# An antibody Fv against a Hydrogenimonas TOBE domain protein

The starting design is an antibody Fv that meets its target, a TOBE domain-containing protein from Hydrogenimonas sp., with both chains.

Target sequence: MNRIPATLTRIETFEGVSQLFFDADGTSLTMVGLELPKGAKVGATVTLGIKATHIIPARDIPEEMAISNALPVHIETIEKGHILSVVILRFDEIPLEAIVPADIFESLGLQENEKGYALFQASELSILEILP

Starting heavy and light chains: VH: EVQLQESGPSLVKPSQTLSLTCSVTGDAVTGHDRSWIRKFPGNKLEYMGYIKLNGRTVYHPSLKSRISITRDTSKNQYYLQLNSVTTEDTATYYCARHHKGYWGQGTSVTVSS VL: DIVLTQSPATLSVTPGDSVSLSCRASQSIQINLHWYQQKSHESPRLLIKYATKSLSGIPSRFSGSGSGTDFTLSINSVETEDFGMYFCQQDFSSSYTFGGGTKLEIK

Predicted complex (target, then binder):
């Protein structure tokens, strides 16, 4: 489980659906869900979670795709397996792990020390912890 | 260290196009939203617009018909183009990175015959 | 457009005074309100983000409060280096706007 510290900056709720917005060191992130965690209020400091299998590494941000979240990252290491690759990404000082099919990732041509993006959907982002 | 530096002409004639460059060092121009802001005589600030990570732009409605913000990843620069300027466009122009407090020094532009 | 109205337009004070600068939004912007200081011949300096969060290196005499439509920047015991312009700025809507500014001057 990847962990990202952030500030909850905005909450929108309509007919039982909530969208939450966060600032992660100058990058905006969003989450959607049906229930607010207890203590979730605007201004809260939180730890966000995203599973490694839900991160899509990308060379560029697609212009014509409904992608909710994008983090600018540095490709730190690529551990190529037969079926899966484990890719360590770095968002500022935060390491992120992505687990993707090896052949699909290789087709991107991204190499270690290159810049790229970590893409993921708002529905795959969660609050792991609300800090006091 | 992140640094932003504006460059361009200090004097532009009315009806011409103002073109400014922001040179970025210390981070990638495509890694953050990139803004242009100007300060008028009289200490009024206007958020002119910005280019997002995905390359899409948002412009102040009063400028939308004559403003363009673009970027060049290979040069690590982004640009302001303001068409059909008038004396009302006389201002100090800043490039900035959204919400991190990184601003250029600003460049003074006078629109005059 | 979301209009930010700052008051007063000018605030004349003696060093050591404590002051409050007001910013009022034309609609709720939750906490998406940021405060900048701009001294003569300098670029704007971000002091407070998201209504209350001070940036690193900002003196503790600066504090922000409020949410929704009414926001305050407080300066506890003004120092001579604090004189200059103060602006609020919102990013709640995609069309970002600044307030008209408050000039803090020596008297």
């Amino acid at each position: 489980m990847n962990r990202i510290p952030a500030t909850l900056t905005r909450i929108e709720t309509f007919e039982g659906v909530s969208q939450l917005f966060f600032d992660a060191d100058g990058t905006s992130l969003t989450m959607v869900g049906l229930e607010l965690p207890k203590g979730a209020k605007v201004g809260a400091t939180v730890t966000l979670g995203i599973k490694a299998t839900h991160i899509i590494p990308a060379r560029d941000i697609p212009e014509e795709m409904a992608i909710s979240n994008a983090l600018p990252v540095h490709i730190e290491t690529i551990e190529k397996g037969h079926i899966l690759s484990v890719v360590i990404l770095r968002f500022d000082e935060i390491p992120l792990e992505a687990i993707v099919p090896a052949d699909i990732f290789e087709s991107l041509g991204l190499q270690e020390n290159e810049k790229g993006y970590a893409l993921f959907q708002a529905s795959e982002l969660s609050i792991l912890e609300i800090l006091p | 260290e992140v640094q932003l530096q504006e460059s361009g002409p200090s004097l532009v004639k009315p009806s011409q196009t103002l073109s400014l460059t922001c040179s970025v060092t210390g981070d990638a121009v495509t890694g953050h939203d990139r803004s242009w802001i100007r300060k008028f005589p009289g200490n009024k600030l206007e958020y002119m617009g910005y280019i997002k990570l995905n390359g899409r732009t948002v412009y102040h409605p009063s400028l939308k018909s004559r403003i363009s913000i673009t970027r060049d990843t290979s040069k690590n620069q982004y640009y302001l183009q303001l068409n059909s300027v008038t004396t009302e466009d006389t201002a100090t122009y800043y490039c900035a990175r959204h919400h991190k407090g990184y601003w250029g020094q600003g460049t003074s532009v006078t629109v005059s015959s | 457009d979301i209009v930010l109205t700052q008051s007063p337009a000018t605030l004349s004070v003696t060093p050591g005074d404590s002051v409050s600068l007001s910013c009022r939004a034309s609609q709720s912007i939750q906490i998406n309100l940021h405060w900048y200081q701009q001294k003569s011949h300098e670029s704007p300096r971000l002091l407070i983000k998201y209504a209350t969060k001070s940036l690193s290196g900002i003196p503790s005499r600066f504090s922000g409060s409020g949410s929704g439509t009414d926001f305050t920047l407080s300066i506890n015991s003004v120092e001579t280096e604090d004189f200059g312009m103060y602006f609020c700025q919102q990013d709640f809507s995609s069309s970002y706007t600044f307030g008209g500014g408050t000039k803090l001057e020596i008297k």

Residues are numbered sequentially along each chain, not by an antibody scheme. Every structure here is computed, and the effect of each swap is inferred from those models rather than measured.

The light chain lies against a target strand, with CDR-L1 and CDR-L3 on Thr9, Arg10 and Ile11, and CDR-L2 reaching the target's Thr7 and Asp23. On the heavy chain, CDR-H1 meets the target's Lys115 and Tyr117, CDR-H2 rests on its Ile61 and Glu63, and Lys100 of CDR-H3 forms a salt bridge with its Asp25. Each mutant is built on and compared with the template, the best design so far, which is initially this one.

## CDR-L1 and CDR-H2

Light-chain Q30E leaves predicted affinity far below the template's. Gln30 lies against the target's Arg10 and hydrogen-bonds to the backbone of Ile11, whereas the mutant has no reliable pose. Glutamate might seem a natural partner for arginine, but it lacks the amide's hydrogen-bond donor and brings a charge near the target's Glu12. Either could be the trouble.

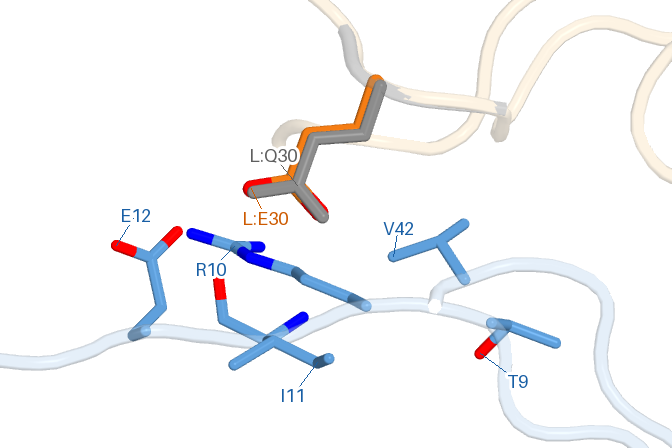
Light-chain Q30E laid onto the template's pose near target Arg10, Ile11 and Glu12, with the old side chain gray, the new one orange and the target's residues blue. Throughout, dashed lines are the polar contacts of just the one model drawn; the text counts only contacts that most of the models share.

The mutant bearing light-chain N32H is predicted to engage the target much less tightly than the template does. Asn32 hydrogen-bonds to the backbone of the target's Thr9; with histidine, the complex cannot be placed with confidence. A ring may be too bulky so close to the strand.

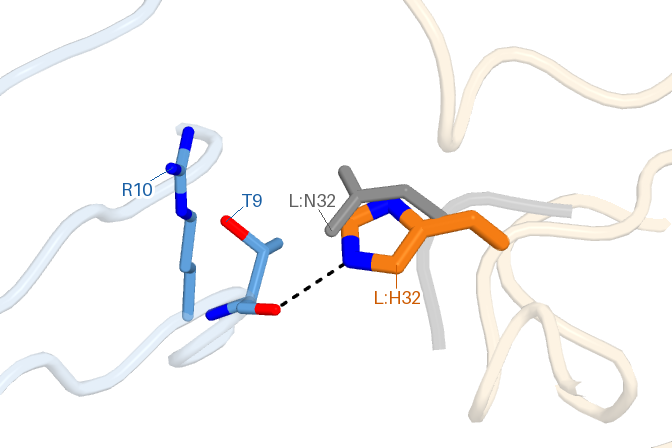
Light-chain N32H beside target Thr9 and Arg10.

Heavy-chain R56N and V58E, together with light-chain Q30D, badly hurt modelled binding. Heavy-chain Arg56 hydrogen-bonds to the backbone of the target's Glu63, while Val58 has no stable contact. No dependable pose emerges and the blame cannot be divided, although an acid again replaces light-chain Gln30.

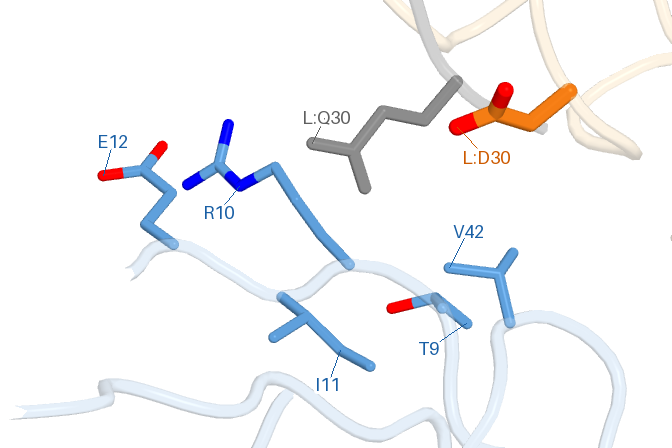
Light-chain Q30D near target Arg10, Ile11 and Glu12.

With heavy-chain N54L and light-chain I31L and N32R, the binder is expected to bind far less tightly. In the template these positions touch the target's Ile61, its Thr9 and Val42, and its Thr9 backbone, respectively. The mutant's placement is uncertain. Arginine could crowd the strand, as suspected for histidine, but either leucine may also contribute.

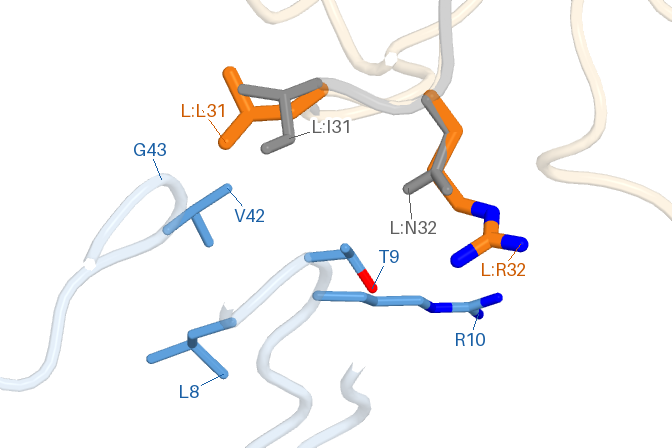
Light-chain N32R and I31L laid onto the template's pose near target Thr9, Arg10 and Val42.

For light-chain I31T, predicted binding deteriorates sharply. Ile31 nestles against the target's Thr9 and Val42, and the threonine mutant finds no convincing pose. Threonine keeps the branched shape but is shorter and carries a hydroxyl, which probably suits this nonpolar contact poorly.

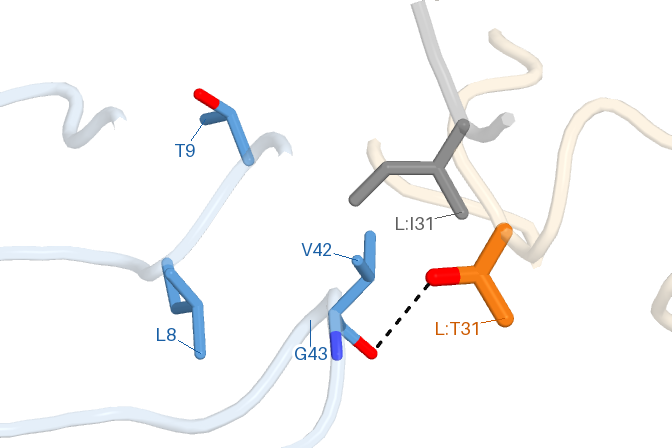
Light-chain I31T beside target Thr9 and Val42.

Introducing light-chain Q30Y greatly lowers predicted affinity, and again the pose is unresolved. Tyrosine is neutral, so charge alone cannot explain the results at this position. Glutamine's particular reach and amide, lying along the target's Arg10 to the Ile11 backbone, seem to be what fits. The starting design remains the template.

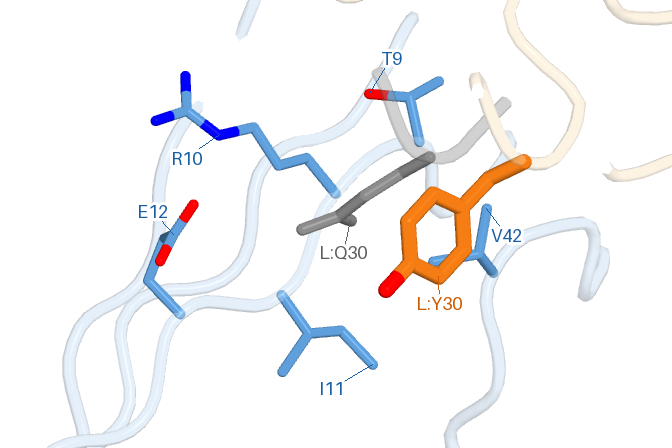
Light-chain Q30Y near target Arg10, Ile11 and Glu12.

## CDR-H1 and the CDR3 loops

Heavy-chain T30N improves computed affinity over the template. Like threonine, asparagine hydrogen-bonds to the target's Tyr117 through both backbone and side chain. Heavy-chain Leu53 now also touches Tyr117, while heavy-chain Ala28 eases away from the target's Lys115. The loop may sit a little differently, though the contacts give no clear reason for the gain. This mutant becomes the template.

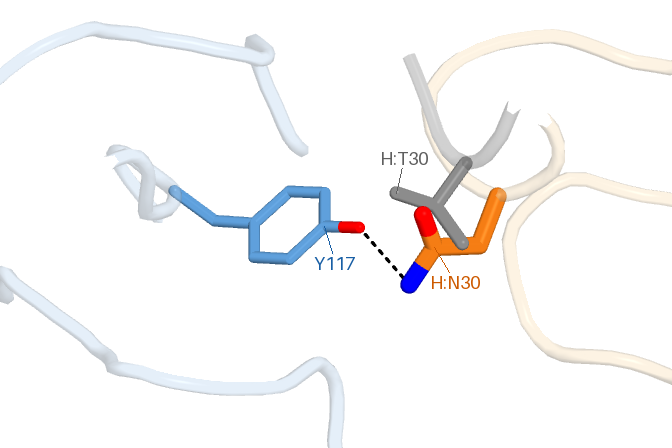
Heavy-chain T30N beside target Tyr117.

The binder carrying light-chain F92E is predicted to hold the target less tightly than the template does. Glutamate keeps phenylalanine's backbone hydrogen bond and packing with the target's Arg10, but gains no salt bridge. An aromatic face may simply be the better partner for this arginine, and the target's nearby Glu12 could disfavor an acid.

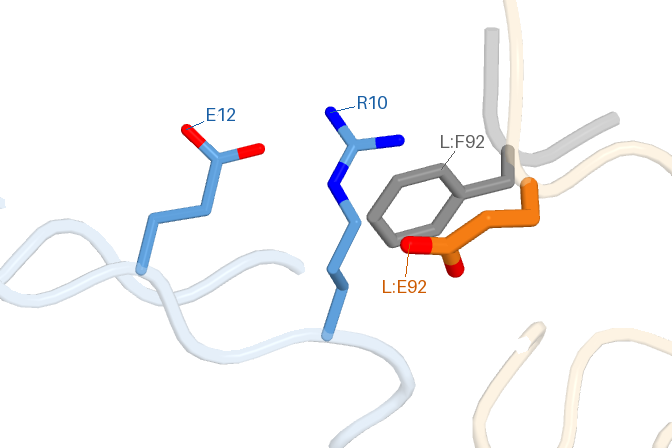
Light-chain F92E near target Arg10 and Glu12.

Heavy-chain A28S neither helps nor hurts modelled binding appreciably. Alanine only grazes the target's Lys115, and serine adds a hydrogen bond to it. Such a bond may do little more than replace one to water. The template keeps alanine.

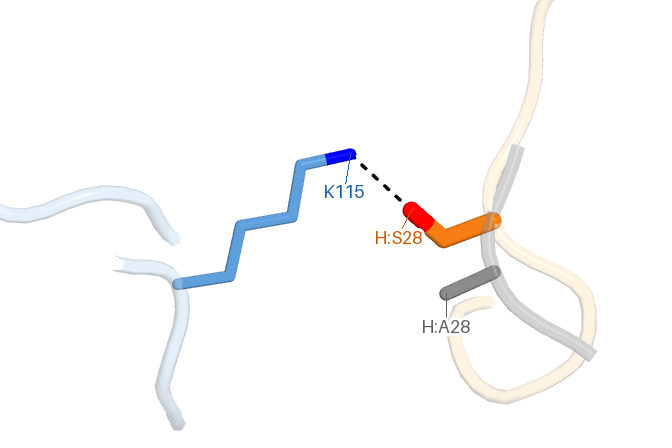
Heavy-chain A28S beside target Lys115.

With heavy-chain G31F, the binder is expected to bind more tightly. Glycine merely brushes the target's Pro72 and Tyr117, whereas phenylalanine packs against both and against Lys115, and heavy-chain Ala28 regains its contact with that lysine. The ring appears to cover an unused surface formed by proline, tyrosine and the lysine's hydrocarbon stem. Phe31 joins Asn30 in the template's heavy chain.

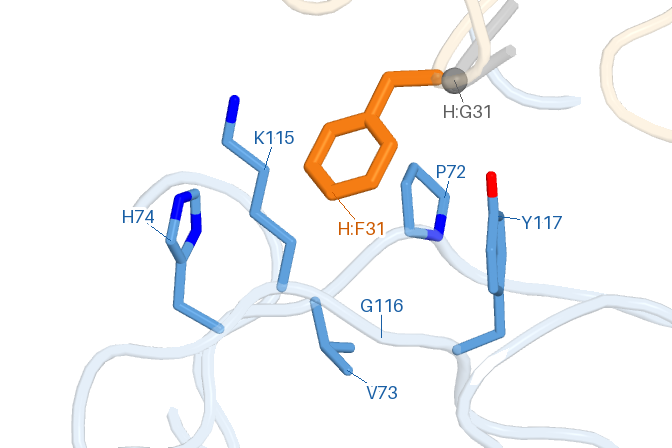
Heavy-chain G31F among target Pro72, His74, Lys115 and Tyr117.

For heavy-chain H99K, predicted binding holds steady. Histidine scarcely reaches the target's Asp23; lysine hydrogen-bonds to its Ser28 instead, and neighboring heavy-chain Lys100 settles against the target's Gly26. No salt bridge to Asp23 appears, and the new contacts bring no evident benefit, so histidine stays.

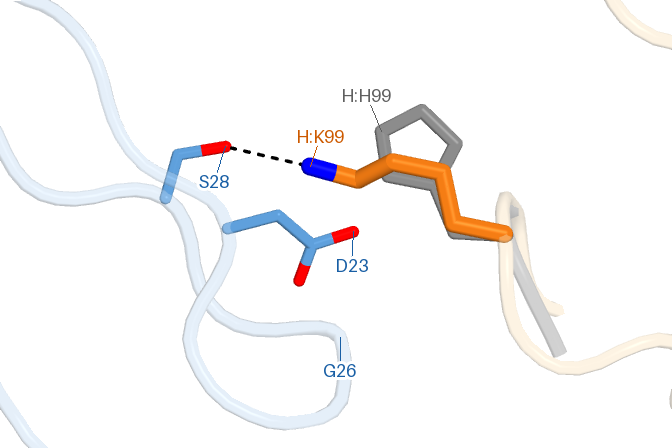
Heavy-chain H99K near target Asp23, Gly26 and Ser28.

Introducing heavy-chain A28I and N30D with light-chain N32A raises predicted affinity. Heavy-chain Asp30 keeps the hydrogen bonds to the target's Tyr117 and adds a salt bridge to Lys115. Heavy-chain Ile28 only skims the target's His74 and Lys115, while Phe31 extends its packing to His74. Light-chain Ala32 gives up the bond to the target's Thr9 backbone.

The salt bridge is an attractive explanation, but no mutant isolates it. Since the asparagine's hydrogen bond can be spared here, bulk becomes the likelier problem with histidine at light-chain position 32. All three swaps enter the template.

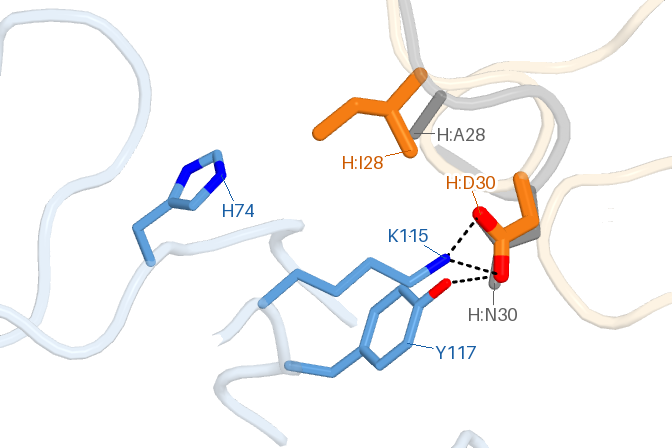
Heavy-chain N30D and A28I near target His74, Lys115 and Tyr117.

## The light-chain loops and the Pro72 surface

Light-chain I31V retains the template's predicted affinity. Valine makes the same contacts with the target's Thr9 and Val42, although a hydrogen bond that the template now has between light-chain Tyr50 and the target's Asp23 drops out. Valine and threonine are nearly the same shape, so the earlier loss probably reflects polarity more than size, bearing in mind that the template has since changed. Isoleucine stays.

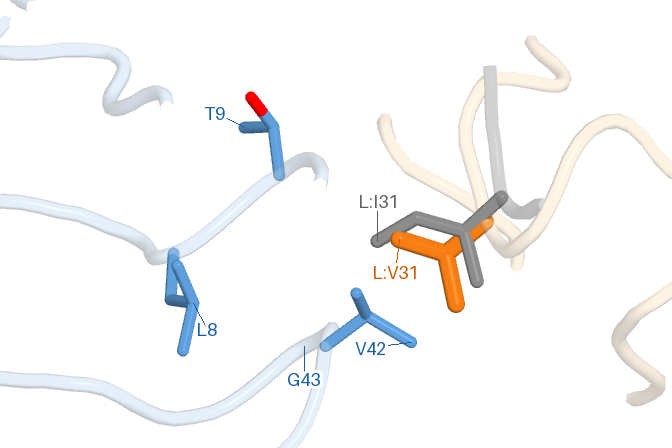
Light-chain I31V beside target Thr9 and Val42.

The mutant bearing heavy-chain F31L and H99Y with light-chain Y50R is predicted to engage the target far less tightly, and has no trustworthy pose. It replaces the heavy-chain ring on the target's Pro72 surface, the histidine now resting on its Gly26, and the light-chain tyrosine against its Thr9 and Asp23. Any of these could matter; offering Asp23 an arginine does not rescue the combination.

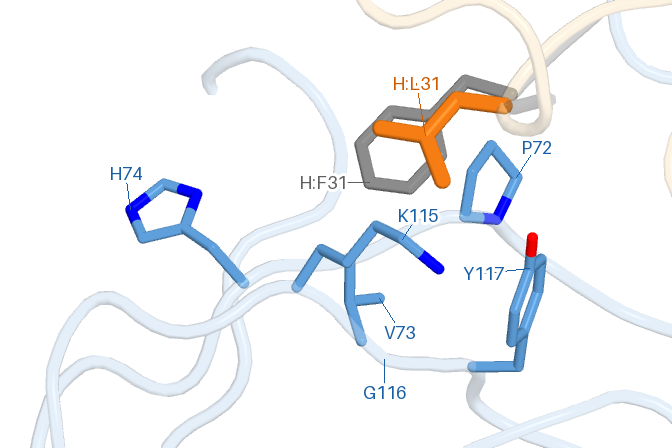
Heavy-chain F31L among target Pro72, His74, Lys115 and Tyr117.

Light-chain F92W makes no real difference to modelled binding. Tryptophan preserves the packing and backbone hydrogen bond with the target's Arg10, while light-chain Tyr50 again loses its bond to the target's Asp23. Set beside the glutamate result, this suggests a preference for an aromatic ring, with no reward for a larger one. The swap is not kept.

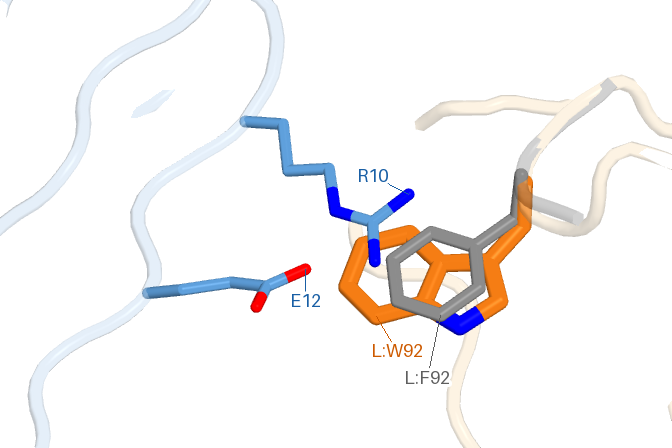
Light-chain F92W near target Arg10 and Glu12.

With heavy-chain F31Y and light-chain K53Q and F92Q, the binder is expected to bind much less tightly. Heavy-chain Tyr31 keeps the ring's packing and adds hydrogen bonds to the backbone of the target's Val73 and Gly116. Light-chain Gln53 hydrogen-bonds to the target's Thr7, where lysine packed against it and bonded to the Gly43 backbone. Light-chain Gln92 still contacts the target's Arg10, and the Tyr50 bond to target Asp23 is lost.

These contacts do not explain so large a drop. Burying a hydroxyl or losing the ring on Arg10 could be costly, but the swaps cannot be separated.

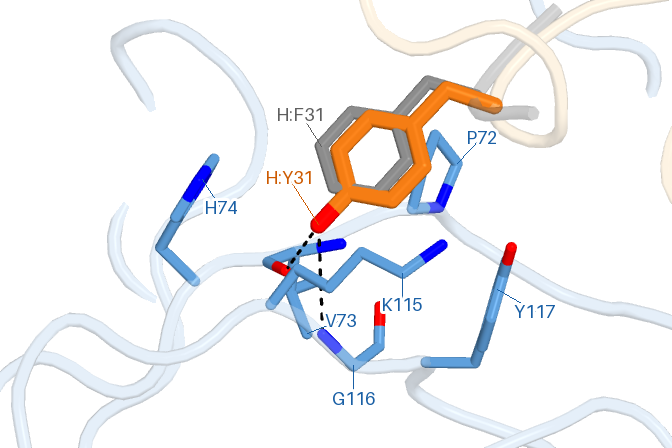
Heavy-chain F31Y among target Pro72, Val73, Gly116 and Tyr117.

For light-chain K53S, predicted binding is essentially unchanged. Serine gives up lysine's contacts with the target's Thr7 and Gly43, and light-chain Tyr50 loses its bond to the target's Asp23. These interactions apparently contribute little, which makes losing the lysine an unlikely sole cause of the preceding drop. The template is unchanged.

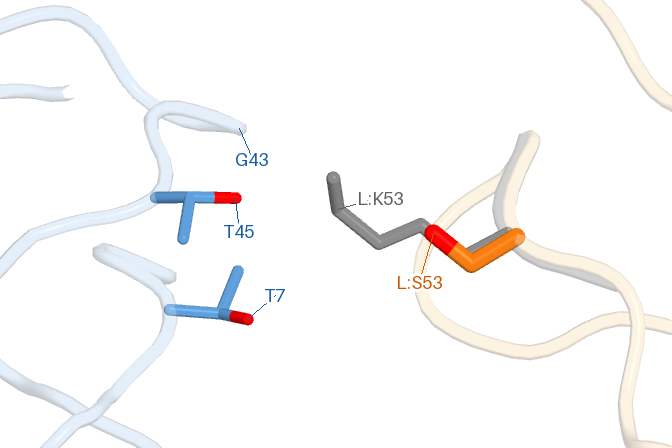
Light-chain K53S near target Thr7, Gly43 and Thr45.

## The whole interface

The best design differs from the start by heavy-chain A28I, T30D and G31F and light-chain N32A. It is predicted to bind far better than the start, with a confidently modelled interface.

Final sequences: VH: EVQLQESGPSLVKPSQTLSLTCSVTGDIVDFHDRSWIRKFPGNKLEYMGYIKLNGRTVYHPSLKSRISITRDTSKNQYYLQLNSVTTEDTATYYCARHHKGYWGQGTSVTVSS VL: DIVLTQSPATLSVTPGDSVSLSCRASQSIQIALHWYQQKSHESPRLLIKYATKSLSGIPSRFSGSGSGTDFTLSINSVETEDFGMYFCQQDFSSSYTFGGGTKLEIK

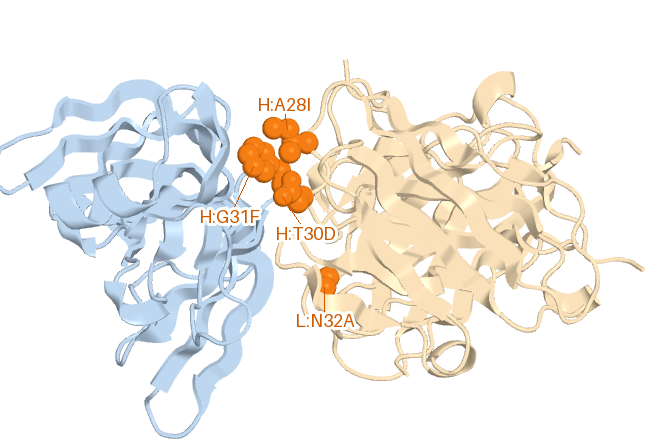
The whole final complex, with the target pale blue, the binder pale orange and the side chains that differ from the start as orange spheres.

## What this target wants

On the heavy chain, the predictions favor phenylalanine at 31, covering the target's Pro72, His74, Lys115 and Tyr117. Position 30 should hydrogen-bond to Tyr117: asparagine outperforms threonine, and aspartate, supported only in combination, also pairs with Lys115. The heavy-chain contacts from Leu53 and Asn54 to target Ile61, Arg56 to target Glu63 and Lys100 to target Asp25 persist, but are never tested alone.

On the light chain, they favor glutamine at 30 for the target's Arg10 and Ile11, isoleucine or valine at 31 for its Thr9 and Val42, a small residue at 32, and phenylalanine or tryptophan at 92 against Arg10. Light-chain 53 and heavy-chain 28 and 99 look more forgiving.

The models argue against acids aimed at the target's Arg10 and, on the light chain, against tyrosine at 30, a polar residue at 31 and bulk at 32. An added hydrogen bond is not enough reason for a swap here, as the clearest predicted gain comes from covering a nonpolar surface with a ring.